The binder covers a mostly β-strand surface on a YbaB/EbfC DNA-binding family protein from Rhodococcus. One strand offers the target's Arg30, Val32 and Arg34, neighboring strands offer Glu41, Glu43, Asp54 and Leu55, a loop brings in Ala56 and Pro57, and a helix contributes Arg85. Charges of both signs therefore sit beside small greasy patches.

The target's sequence: MTEPLEGLISRGQRALNSMQGAAETLAGLRIVHRSPDGVVEVEVDSHGAVVGLDLAPDLTRESASRLGSIIVATAETAARDALARREVILRDMQSSLTET

The binder is a nanobody, numbered here sequentially along its chain. In the starting design, the CDR2 loop ran along Glu41, Asp54 and Leu55: Arg52 bonded to the backbone of Leu53, Ser53 to Arg34 and Glu41, Ser56 to Asp54, and Leu54 packed among them. In CDR3, Arg98 formed a salt bridge with Glu43, although close to the target's like-charged Arg30. Ile100 packed on Arg30 and Val32, and Gly103 paired backbone to backbone with Arg30.

The starting binder's sequence: QVQLVESGGGLVQAGGTLKLSCAASGSIGRITRMAWYRQAPGKQRELVASIRSLGSTRYADSVKGRFTISKDNAENTLYLRMNSLKPEDTAVYYCKARVIDYGLAENYWGQGTQVTVSS

Predicted structure:
């Protein structure tokens, strides 16, 4: 049996579902990373953009320069993790779309 | 799956104090924020106070200086100490938890506890 119209529609629907699933996963992706000393926690989205920052309430022993370095390092780690997860999600979606 | 159970509501005279509790249980994941919301009859649910995982807090202007949000070190119980209560604080108070599990953020709500402040 050659590819009837129902088969083509079914494959198209599965591809659409795969793309919608990836989009939903990326839109909801949130990665949280806490600094090793526990004074900073950063949340990023699927692009690695910072969408949340939390600081321990007692920071009287931290200089502003050191706190800034901890925030940047924590954000970089969270962003690297988020971008790696984003790459996997997109690669899996792309693989499902390239079948012929 | 997270379950939230509030307690500590009740009837109190204006100027009085109440302490609300919210116990979180279940497959908790990483709780990034917990909050108290309230809803008076005929009004929209509003944020009262929130606390993030490291302890930073935020308060609605109407409750600043009167209410204190806190959580225990196990991060499974949220508290709201309400001082200098006013009749306009009368509402159902809801606990909310924001959880990230497997990279996905989910919000969970408790069923609410009634607070009634008599004049």
């Amino acid at each position: 049996m050659t590819e009837p119209l129902e088969g083509l529609i079914s494959r198209g629907q599965r591809a659409l579902n795969s793309m919608q699933g990836a989009a939903e996963t990326l839109a909801g992706l949130r990665i949280v990373h806490r600094s090793p000393d526990g004074v900073v926690e950063v949340e990023v989205d699927s692009h690695g953009a910072v969408v949340g920052l939390d600081l321990a309430p007692d920071l009287t022993r931290e200089s502003a320069s050191r706190l800034g370095s901890i925030i940047v390092a924590t954000a970089e780690t969270a962003a690297r993790d988020a971008l790696a997860r984003r790459e996997v999600i997109l690669r899996d979606m792309q693989s499902s779309l390239t079948e012929t | 799956q997270v379950q939230l159970v509030e307690s500590g509501g009740g009837l109190v005279q204006a100027g009085g104090t109440l302490k609300l509790s919210c116990a979180a249980s279940g497959s908790i994941g990483r709780i990034t924020r917990m909050a108290w919301y309230r809803q008076a009859p005929g009004k929209q649910r509003e944020l009262v106070a929130s606390i993030r995982s490291l302890g930073s807090t935020r308060y609605a202007d109407s409750v600043k200086g009167r209410f204190t949000i806190s959580k225990d070190n196990a991060e499974n119980t949220l508290y709201l100490r309400m001082n200098s209560l006013k009749p306009e604080d009368t509402a159902v108070y809801y606990c909310k938890a924001r959880v990230i599990d497997y990279g996905l953020a989910e919000n969970y709500w408790g069923q609410g506890t009634q607070v009634t402040v008599s004049s």

Structures and effects alike were computed by a prediction model, not measured, and real binding may differ.

The first round changed serine 56 to arginine, arginine 98 to leucine and glycine 103 to threonine. Together they were expected to reduce affinity greatly, so the start remained the parent. The model settled on no reliable placement for the variant. One likely factor is that leucine 98 cannot offer Glu43 the polar partner that arginine had been.

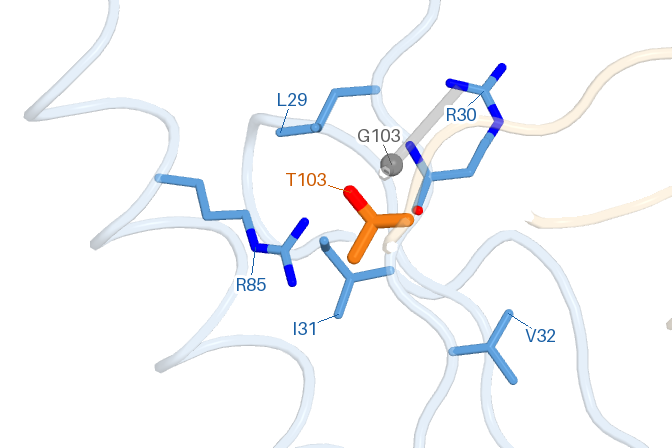
Glycine 103 to threonine beside the target's Arg30 and Val32, with the old side chain gray, the new one orange and target residues blue; the variant is laid onto the earlier design's pose. Throughout, dashed lines are the polar contacts of just the one model drawn; a bond that most other predictions lack is treated as absent in the text.

The second round combined arginine 30 to phenylalanine in CDR1, serine 53 to asparagine and isoleucine 100 to glutamate. Affinity was again expected to fall greatly, and the parent stood. Arginine 30 had made only slight contact with Val32 and Glu41, whereas the other two positions had clear partners. With no dependable pose, the contacts cannot say which change did the harm.

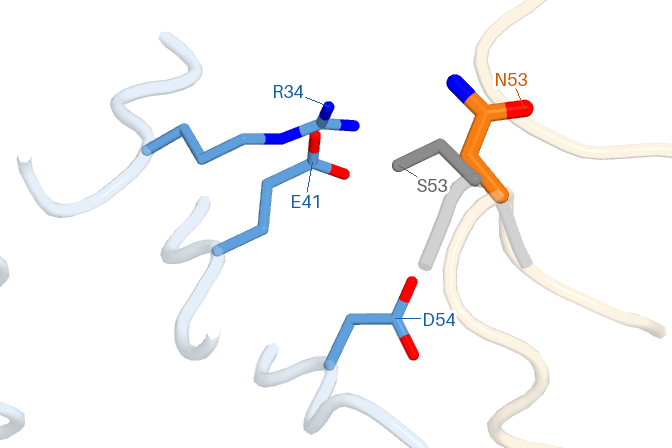
Serine 53 to asparagine, near the target's Arg34, Glu41 and Asp54.

Next came arginine 30 to lysine, serine 53 to proline and serine 56 to leucine. This set was expected to reduce affinity, though less severely, and was dropped. Leucine 56 still reached Asp54, and Arg52 gained a salt bridge with Glu43. Proline 53, however, kept only faint contact where serine had bonded to Arg34 and Glu41, probably because its side chain cannot hydrogen-bond.

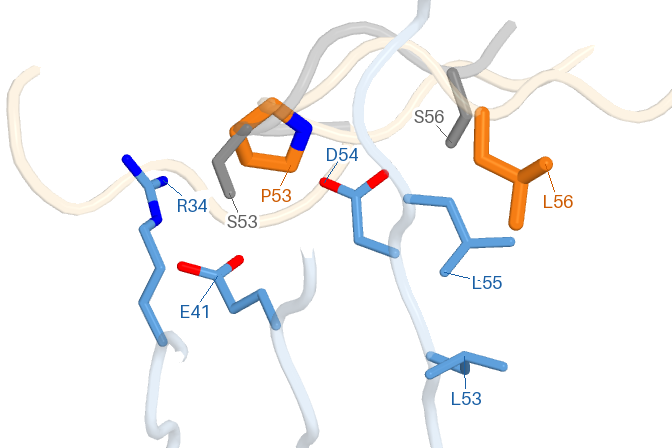
Serine 53 to proline and serine 56 to leucine, near the target's Arg34, Glu41 and Asp54.

The fourth round took serine 53 to arginine, leucine 54 to phenylalanine and arginine 98 to glutamine. It was expected to enhance affinity, and all three changes were carried into a new parent. Arginine 53 formed a salt bridge with Glu41, an attraction that may have outweighed its closeness to the target's Arg34. Phenylalanine 54 spread over Asp54, Leu55, Ala56 and Pro57, while glutamine 98 kept a hydrogen bond to Glu43 without a positive charge. Which change helped most is unknown.

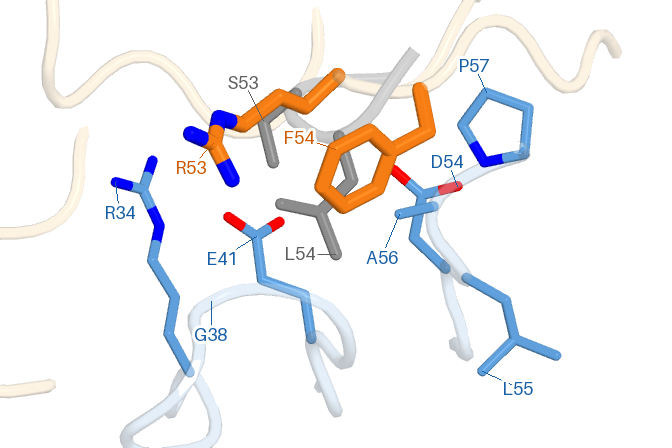
Serine 53 to arginine and leucine 54 to phenylalanine, near the target's Arg34, Glu41, Asp54 and Pro57.

On that parent, arginine 30 became glycine, arginine 33 became lysine and glutamine 98 went back to arginine. The trio was expected to reduce affinity greatly and was rejected. Lysine 33 lost its predecessor's salt bridge with Glu43. Arginine 98 regained one, but perhaps at the cost of renewed repulsion from the target's Arg30.

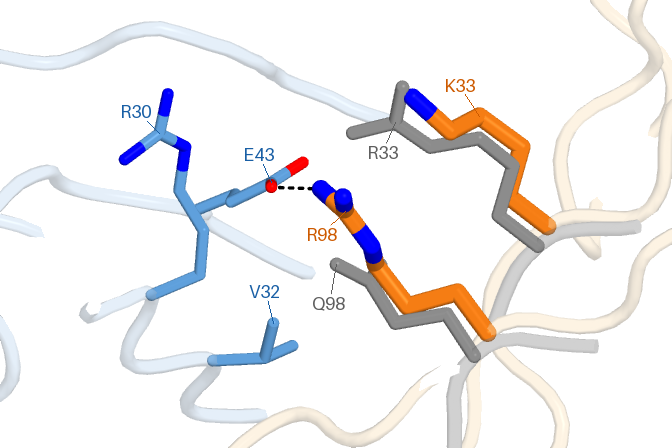
Arginine 33 to lysine and glutamine 98 to arginine, near the target's Arg30 and Glu43.

Arginine 33 to tryptophan, phenylalanine 54 to tyrosine and isoleucine 100 to leucine followed. A large loss of affinity was expected, leaving the parent in place. Tyrosine 54 kept every contact of phenylalanine and added a hydrogen bond to the backbone of Gly38. Elsewhere, position 33 lost its salt bridge with Glu43, and position 100 its packing on Arg34. The contacts do not show which difference mattered.

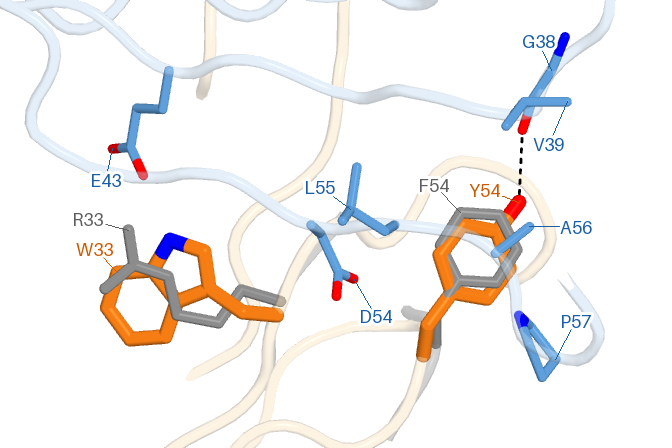
Arginine 33 to tryptophan and phenylalanine 54 to tyrosine, near the target's Gly38, Glu43, Asp54 and Pro57.

The seventh round tried arginine 53 to lysine, phenylalanine 54 to isoleucine and glycine 103 to alanine. It, too, was expected to reduce affinity greatly, and the parent was unchanged. No trustworthy pose emerged to compare. Isoleucine lacks the broad, flat ring that had covered Leu55 through Pro57, which may be part of the reason.

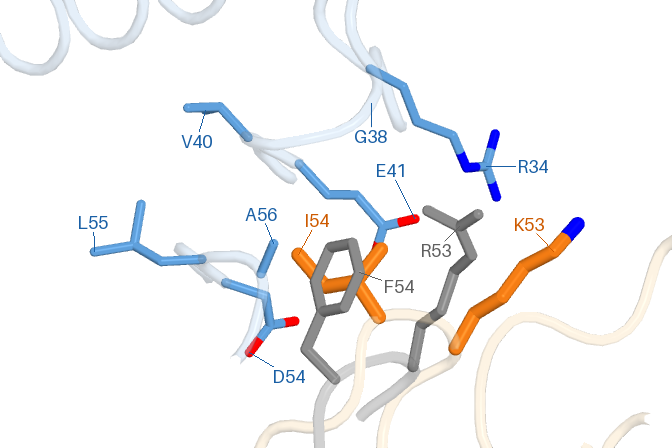
Arginine 53 to lysine and phenylalanine 54 to isoleucine, near the target's Arg34, Glu41, Asp54 and Leu55.

Phenylalanine 54 to leucine was then joined by isoleucine 100 to valine and alanine 105 to glycine. The result was expected to reduce affinity greatly; none of it was kept. Leucine 54 shifted toward Val39 and Val40 and left Ala56 and Pro57, plausibly because it is smaller than phenylalanine. Glycine 105 also lost alanine's backbone pairing with, and packing on, the target's Arg30.

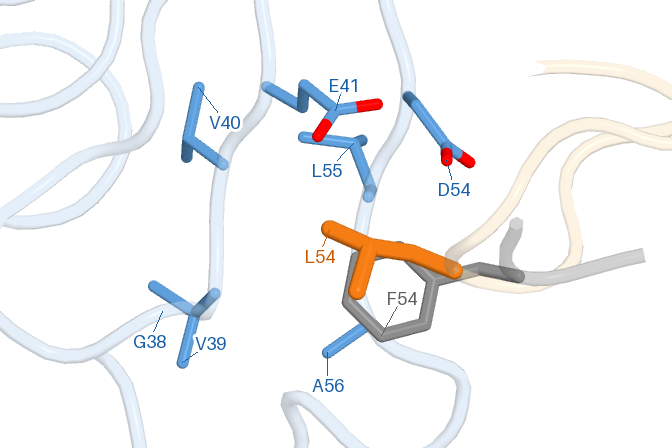
Phenylalanine 54 to leucine, near the target's Val39, Val40, Asp54 and Leu55.

The ninth round changed isoleucine 28 to threonine, isoleucine 100 to aspartate and tyrosine 102 to arginine. It was expected to enhance affinity, and the parent now took on all three. Oddly, aspartate 100 touched Val32 only lightly where isoleucine had packed on Val32 and Arg34. Residue 102 kept its backbone bond to Arg85, and residue 28 had no steady contact before or after. The contacts do not explain the gain.

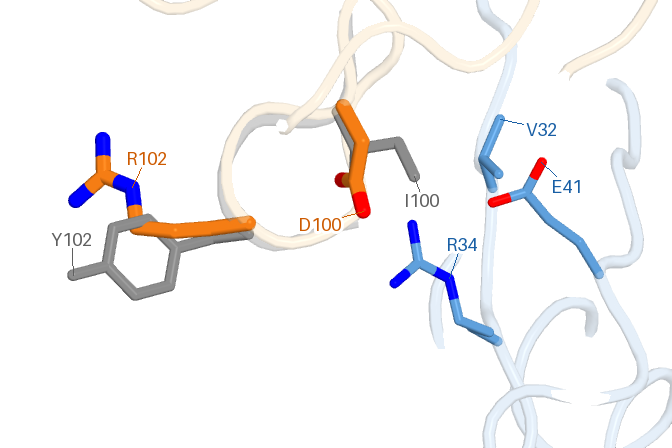
Isoleucine 100 to aspartate and tyrosine 102 to arginine, with the target's Val32, Arg34 and Glu41.

Phenylalanine 54 to leucine returned on this new parent, with arginine 58 to asparagine and glutamine 98 to arginine. Affinity was expected to drop greatly, so the parent held. Leucine 54 reached Val40, Glu41 and Ala56 this time, but again not Pro57. Arginine 98 recovered its salt bridge with Glu43 while sitting against the target's Arg30, where like charges may again have been costly.

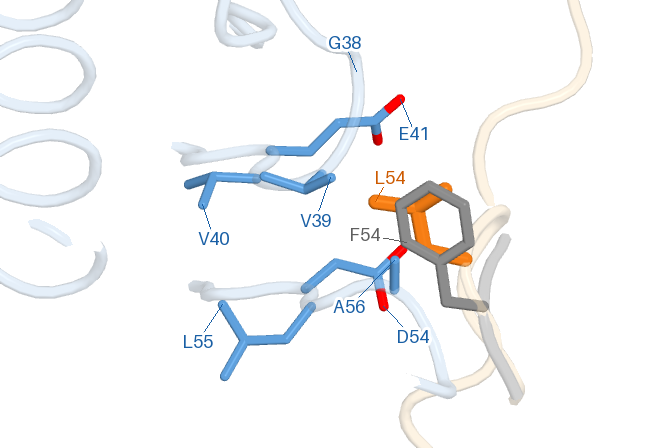
Phenylalanine 54 to leucine on the newer parent, near the target's Val40, Glu41, Asp54 and Ala56.

Arginine 33 to leucine, serine 56 to threonine and glutamate 106 to valine came next. Together they were expected to enhance affinity, and all three were carried forward. Leucine 33 gave up the salt bridge with Glu43 and found no steady replacement, and residue 106 touched nothing steadily in either form. Threonine 56 did hydrogen-bond to Asp54, which serine had lately only grazed; that small polar contact may have contributed.

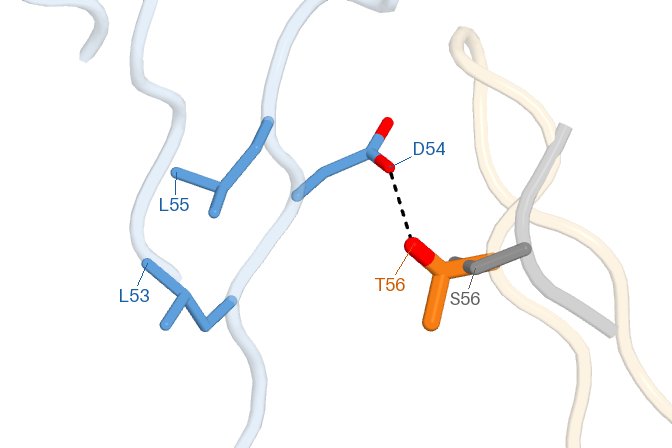
Serine 56 to threonine, near the target's Leu53, Asp54 and Leu55.

The twelfth round set threonine 32 to valine, phenylalanine 54 to arginine and threonine 56 to arginine. It was expected to reduce affinity greatly and was discarded. Arginine 54 bonded to the backbone of Gly38 but lost Leu55 and Pro57, a poor trade perhaps for a charged side chain on a greasy patch. Arginine 56 lost threonine's hydrogen bond to Asp54.

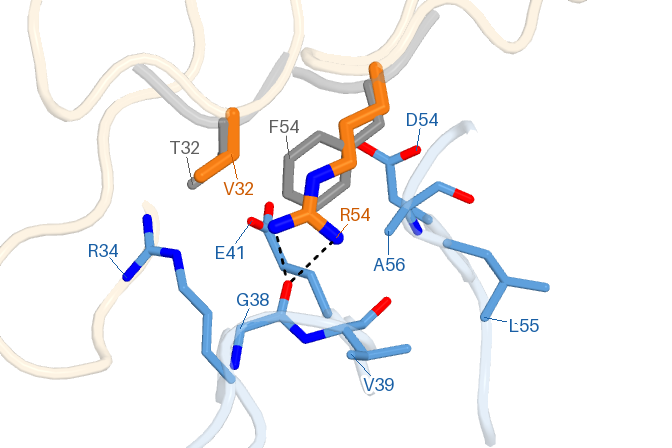
Threonine 32 to valine and phenylalanine 54 to arginine, near the target's Gly38, Glu41, Asp54 and Ala56.

Arginine 52 to lysine, phenylalanine 54 to tryptophan and glycine 103 to serine were tested together. The combination was expected to reduce affinity greatly, and the parent stayed. Yet lysine 52 kept the salt bridge with Glu43, tryptophan 54 touched more residues than phenylalanine had, and serine 103 added a hydrogen bond to His33. Nothing in these contacts accounts for the loss.

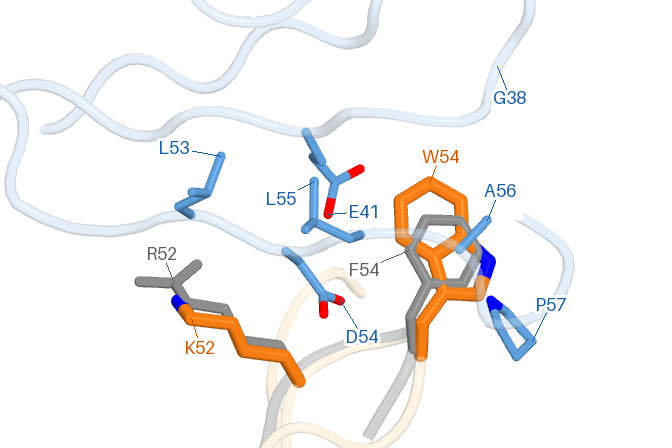
Arginine 52 to lysine and phenylalanine 54 to tryptophan, near the target's Leu53, Asp54, Leu55 and Pro57.

Another round paired arginine 52 to lysine with arginine 53 to asparagine and leucine 104 to arginine. It was expected to reduce affinity greatly, and nothing was adopted. The pose could not be relied on. Still, uncharged asparagine cannot replace arginine 53's salt bridge with Glu41, a probable weakness.

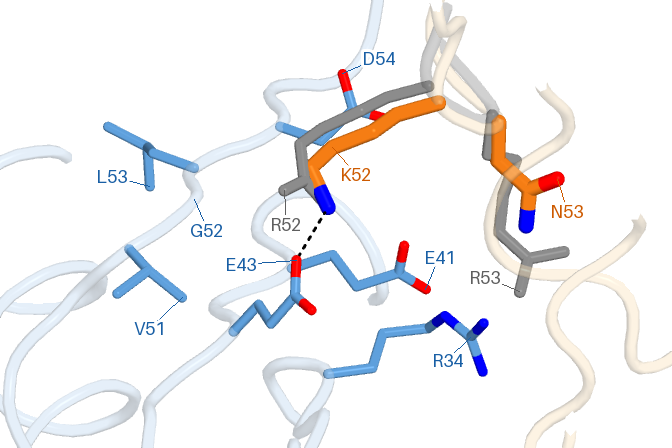
Arginine 52 to lysine and arginine 53 to asparagine, near the target's Glu41, Glu43 and Asp54.

Arginine 53 to lysine was next tried with aspartate 100 to proline and leucine 104 to isoleucine. This was expected to reduce affinity, but not drastically, and the parent remained. Proline 100 still packed on Val32, and isoleucine 104 packed on Arg85. Lysine 53 lost the salt bridge with Glu41 while staying near the target's Arg34, so repulsion may have gone uncompensated.

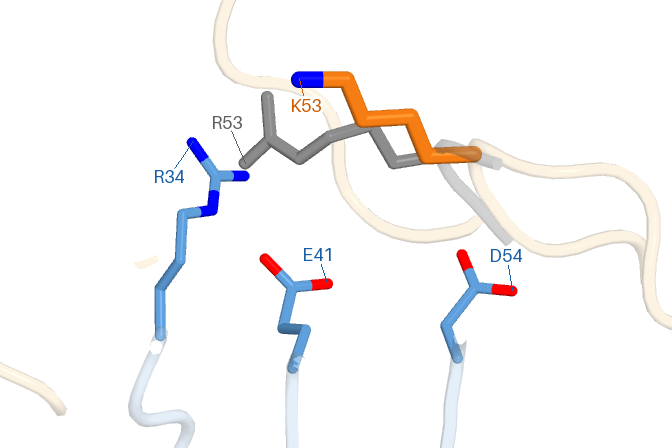
Arginine 53 to lysine, near the target's Arg34, Glu41 and Asp54.

Arginine 52 to isoleucine, arginine 58 to tyrosine and alanine 105 to tyrosine made up the following round. Affinity was expected to fall greatly, and the set was abandoned. The model again gave no firm pose. Uncharged isoleucine cannot maintain arginine 52's salt bridge with Glu43, which may have contributed.

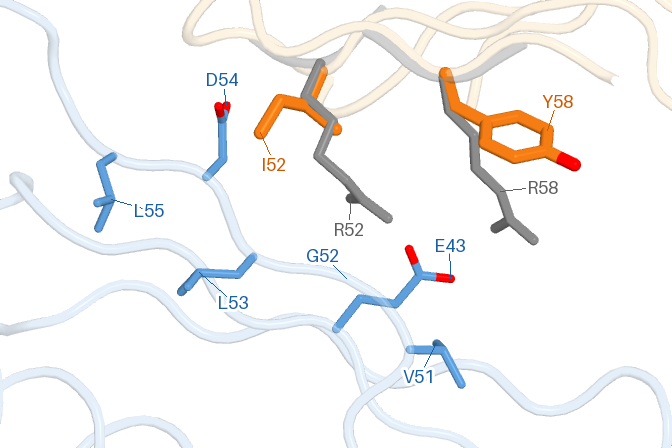
Arginine 52 to isoleucine and arginine 58 to tyrosine, near the target's Glu43, Val51 and Asp54, laid onto the earlier design's pose.

Threonine 32 to asparagine, arginine 53 to leucine and arginine 102 to phenylalanine were then combined. They were expected to reduce affinity, by a moderate margin, and were not kept. Asparagine 32 still packed on Glu41, and phenylalanine 102 kept the backbone bond to Arg85. Leucine 53 kept only its backbone bond to Asp54; without a charge, it could not hold Glu41, a likely reason for the loss.

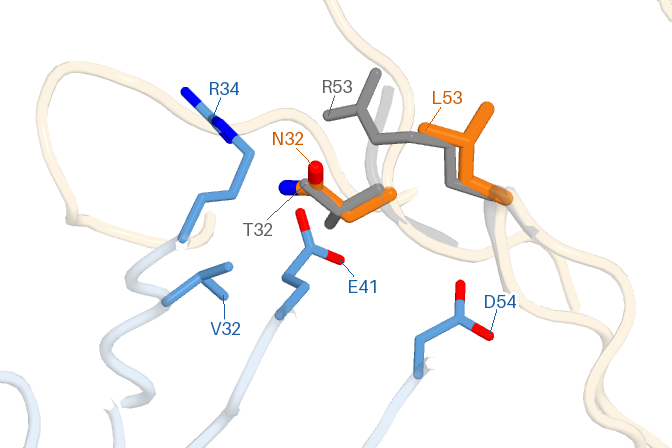
Threonine 32 to asparagine and arginine 53 to leucine, near the target's Val32, Arg34, Glu41 and Asp54.

The best design was thus the parent formed in the round that brought in leucine 33, threonine 56 and valine 106. It was expected to enhance affinity greatly over the start.

Its sequence: QVQLVESGGGLVQAGGTLKLSCAASGSTGRITLMAWYRQAPGKQRELVASIRRFGTTRYADSVKGRFTISKDNAENTLYLRMNSLKPEDTAVYYCKAQVDDRGLAVNYWGQGTQVTVSS

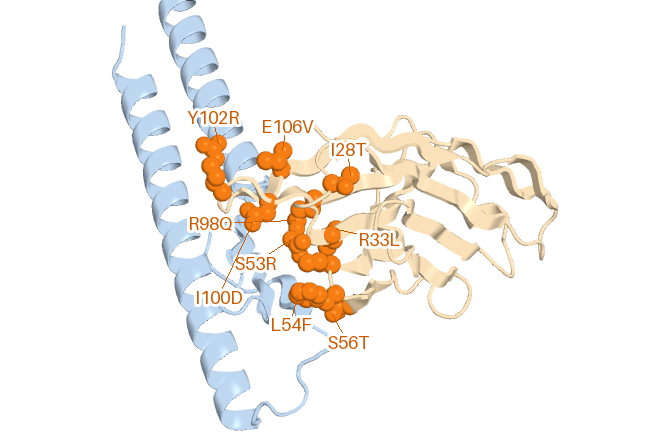
The whole complex, with the target pale blue, the binder pale orange and the side chains that differ from the start shown as orange spheres.

What this target wants, as far as the predictions show, is a CDR2 loop that pairs with its acids and covers its greasy edge. They favor arginine at 53, bridging Glu41; lysine, asparagine and leucine there all came with losses. They favor arginine at 52, facing Glu43, although lysine's failures came in company. At 54 they favor phenylalanine over Asp54 to Pro57: leucine, isoleucine, tyrosine, tryptophan and arginine all fared worse, never alone, and tryptophan shows that more contact is not enough. Position 56 suits a small hydroxyl side chain near Asp54, rather than arginine or leucine.

In CDR3, the predictions favor glutamine at 98, which holds Glu43 without setting a positive charge against the target's Arg30. Glycine at 103 and alanine at 105 are best left alone, since they pair through their backbones and every replacement tried belonged to a losing set. Aspartate at 100 and arginine at 102 were part of a gain, but their contacts do not say why. Nor was the salt bridge from position 33 indispensable, since leucine there belonged to a winning set. Because changes always came in threes, each of these lessons is a lead to test singly, not a settled rule.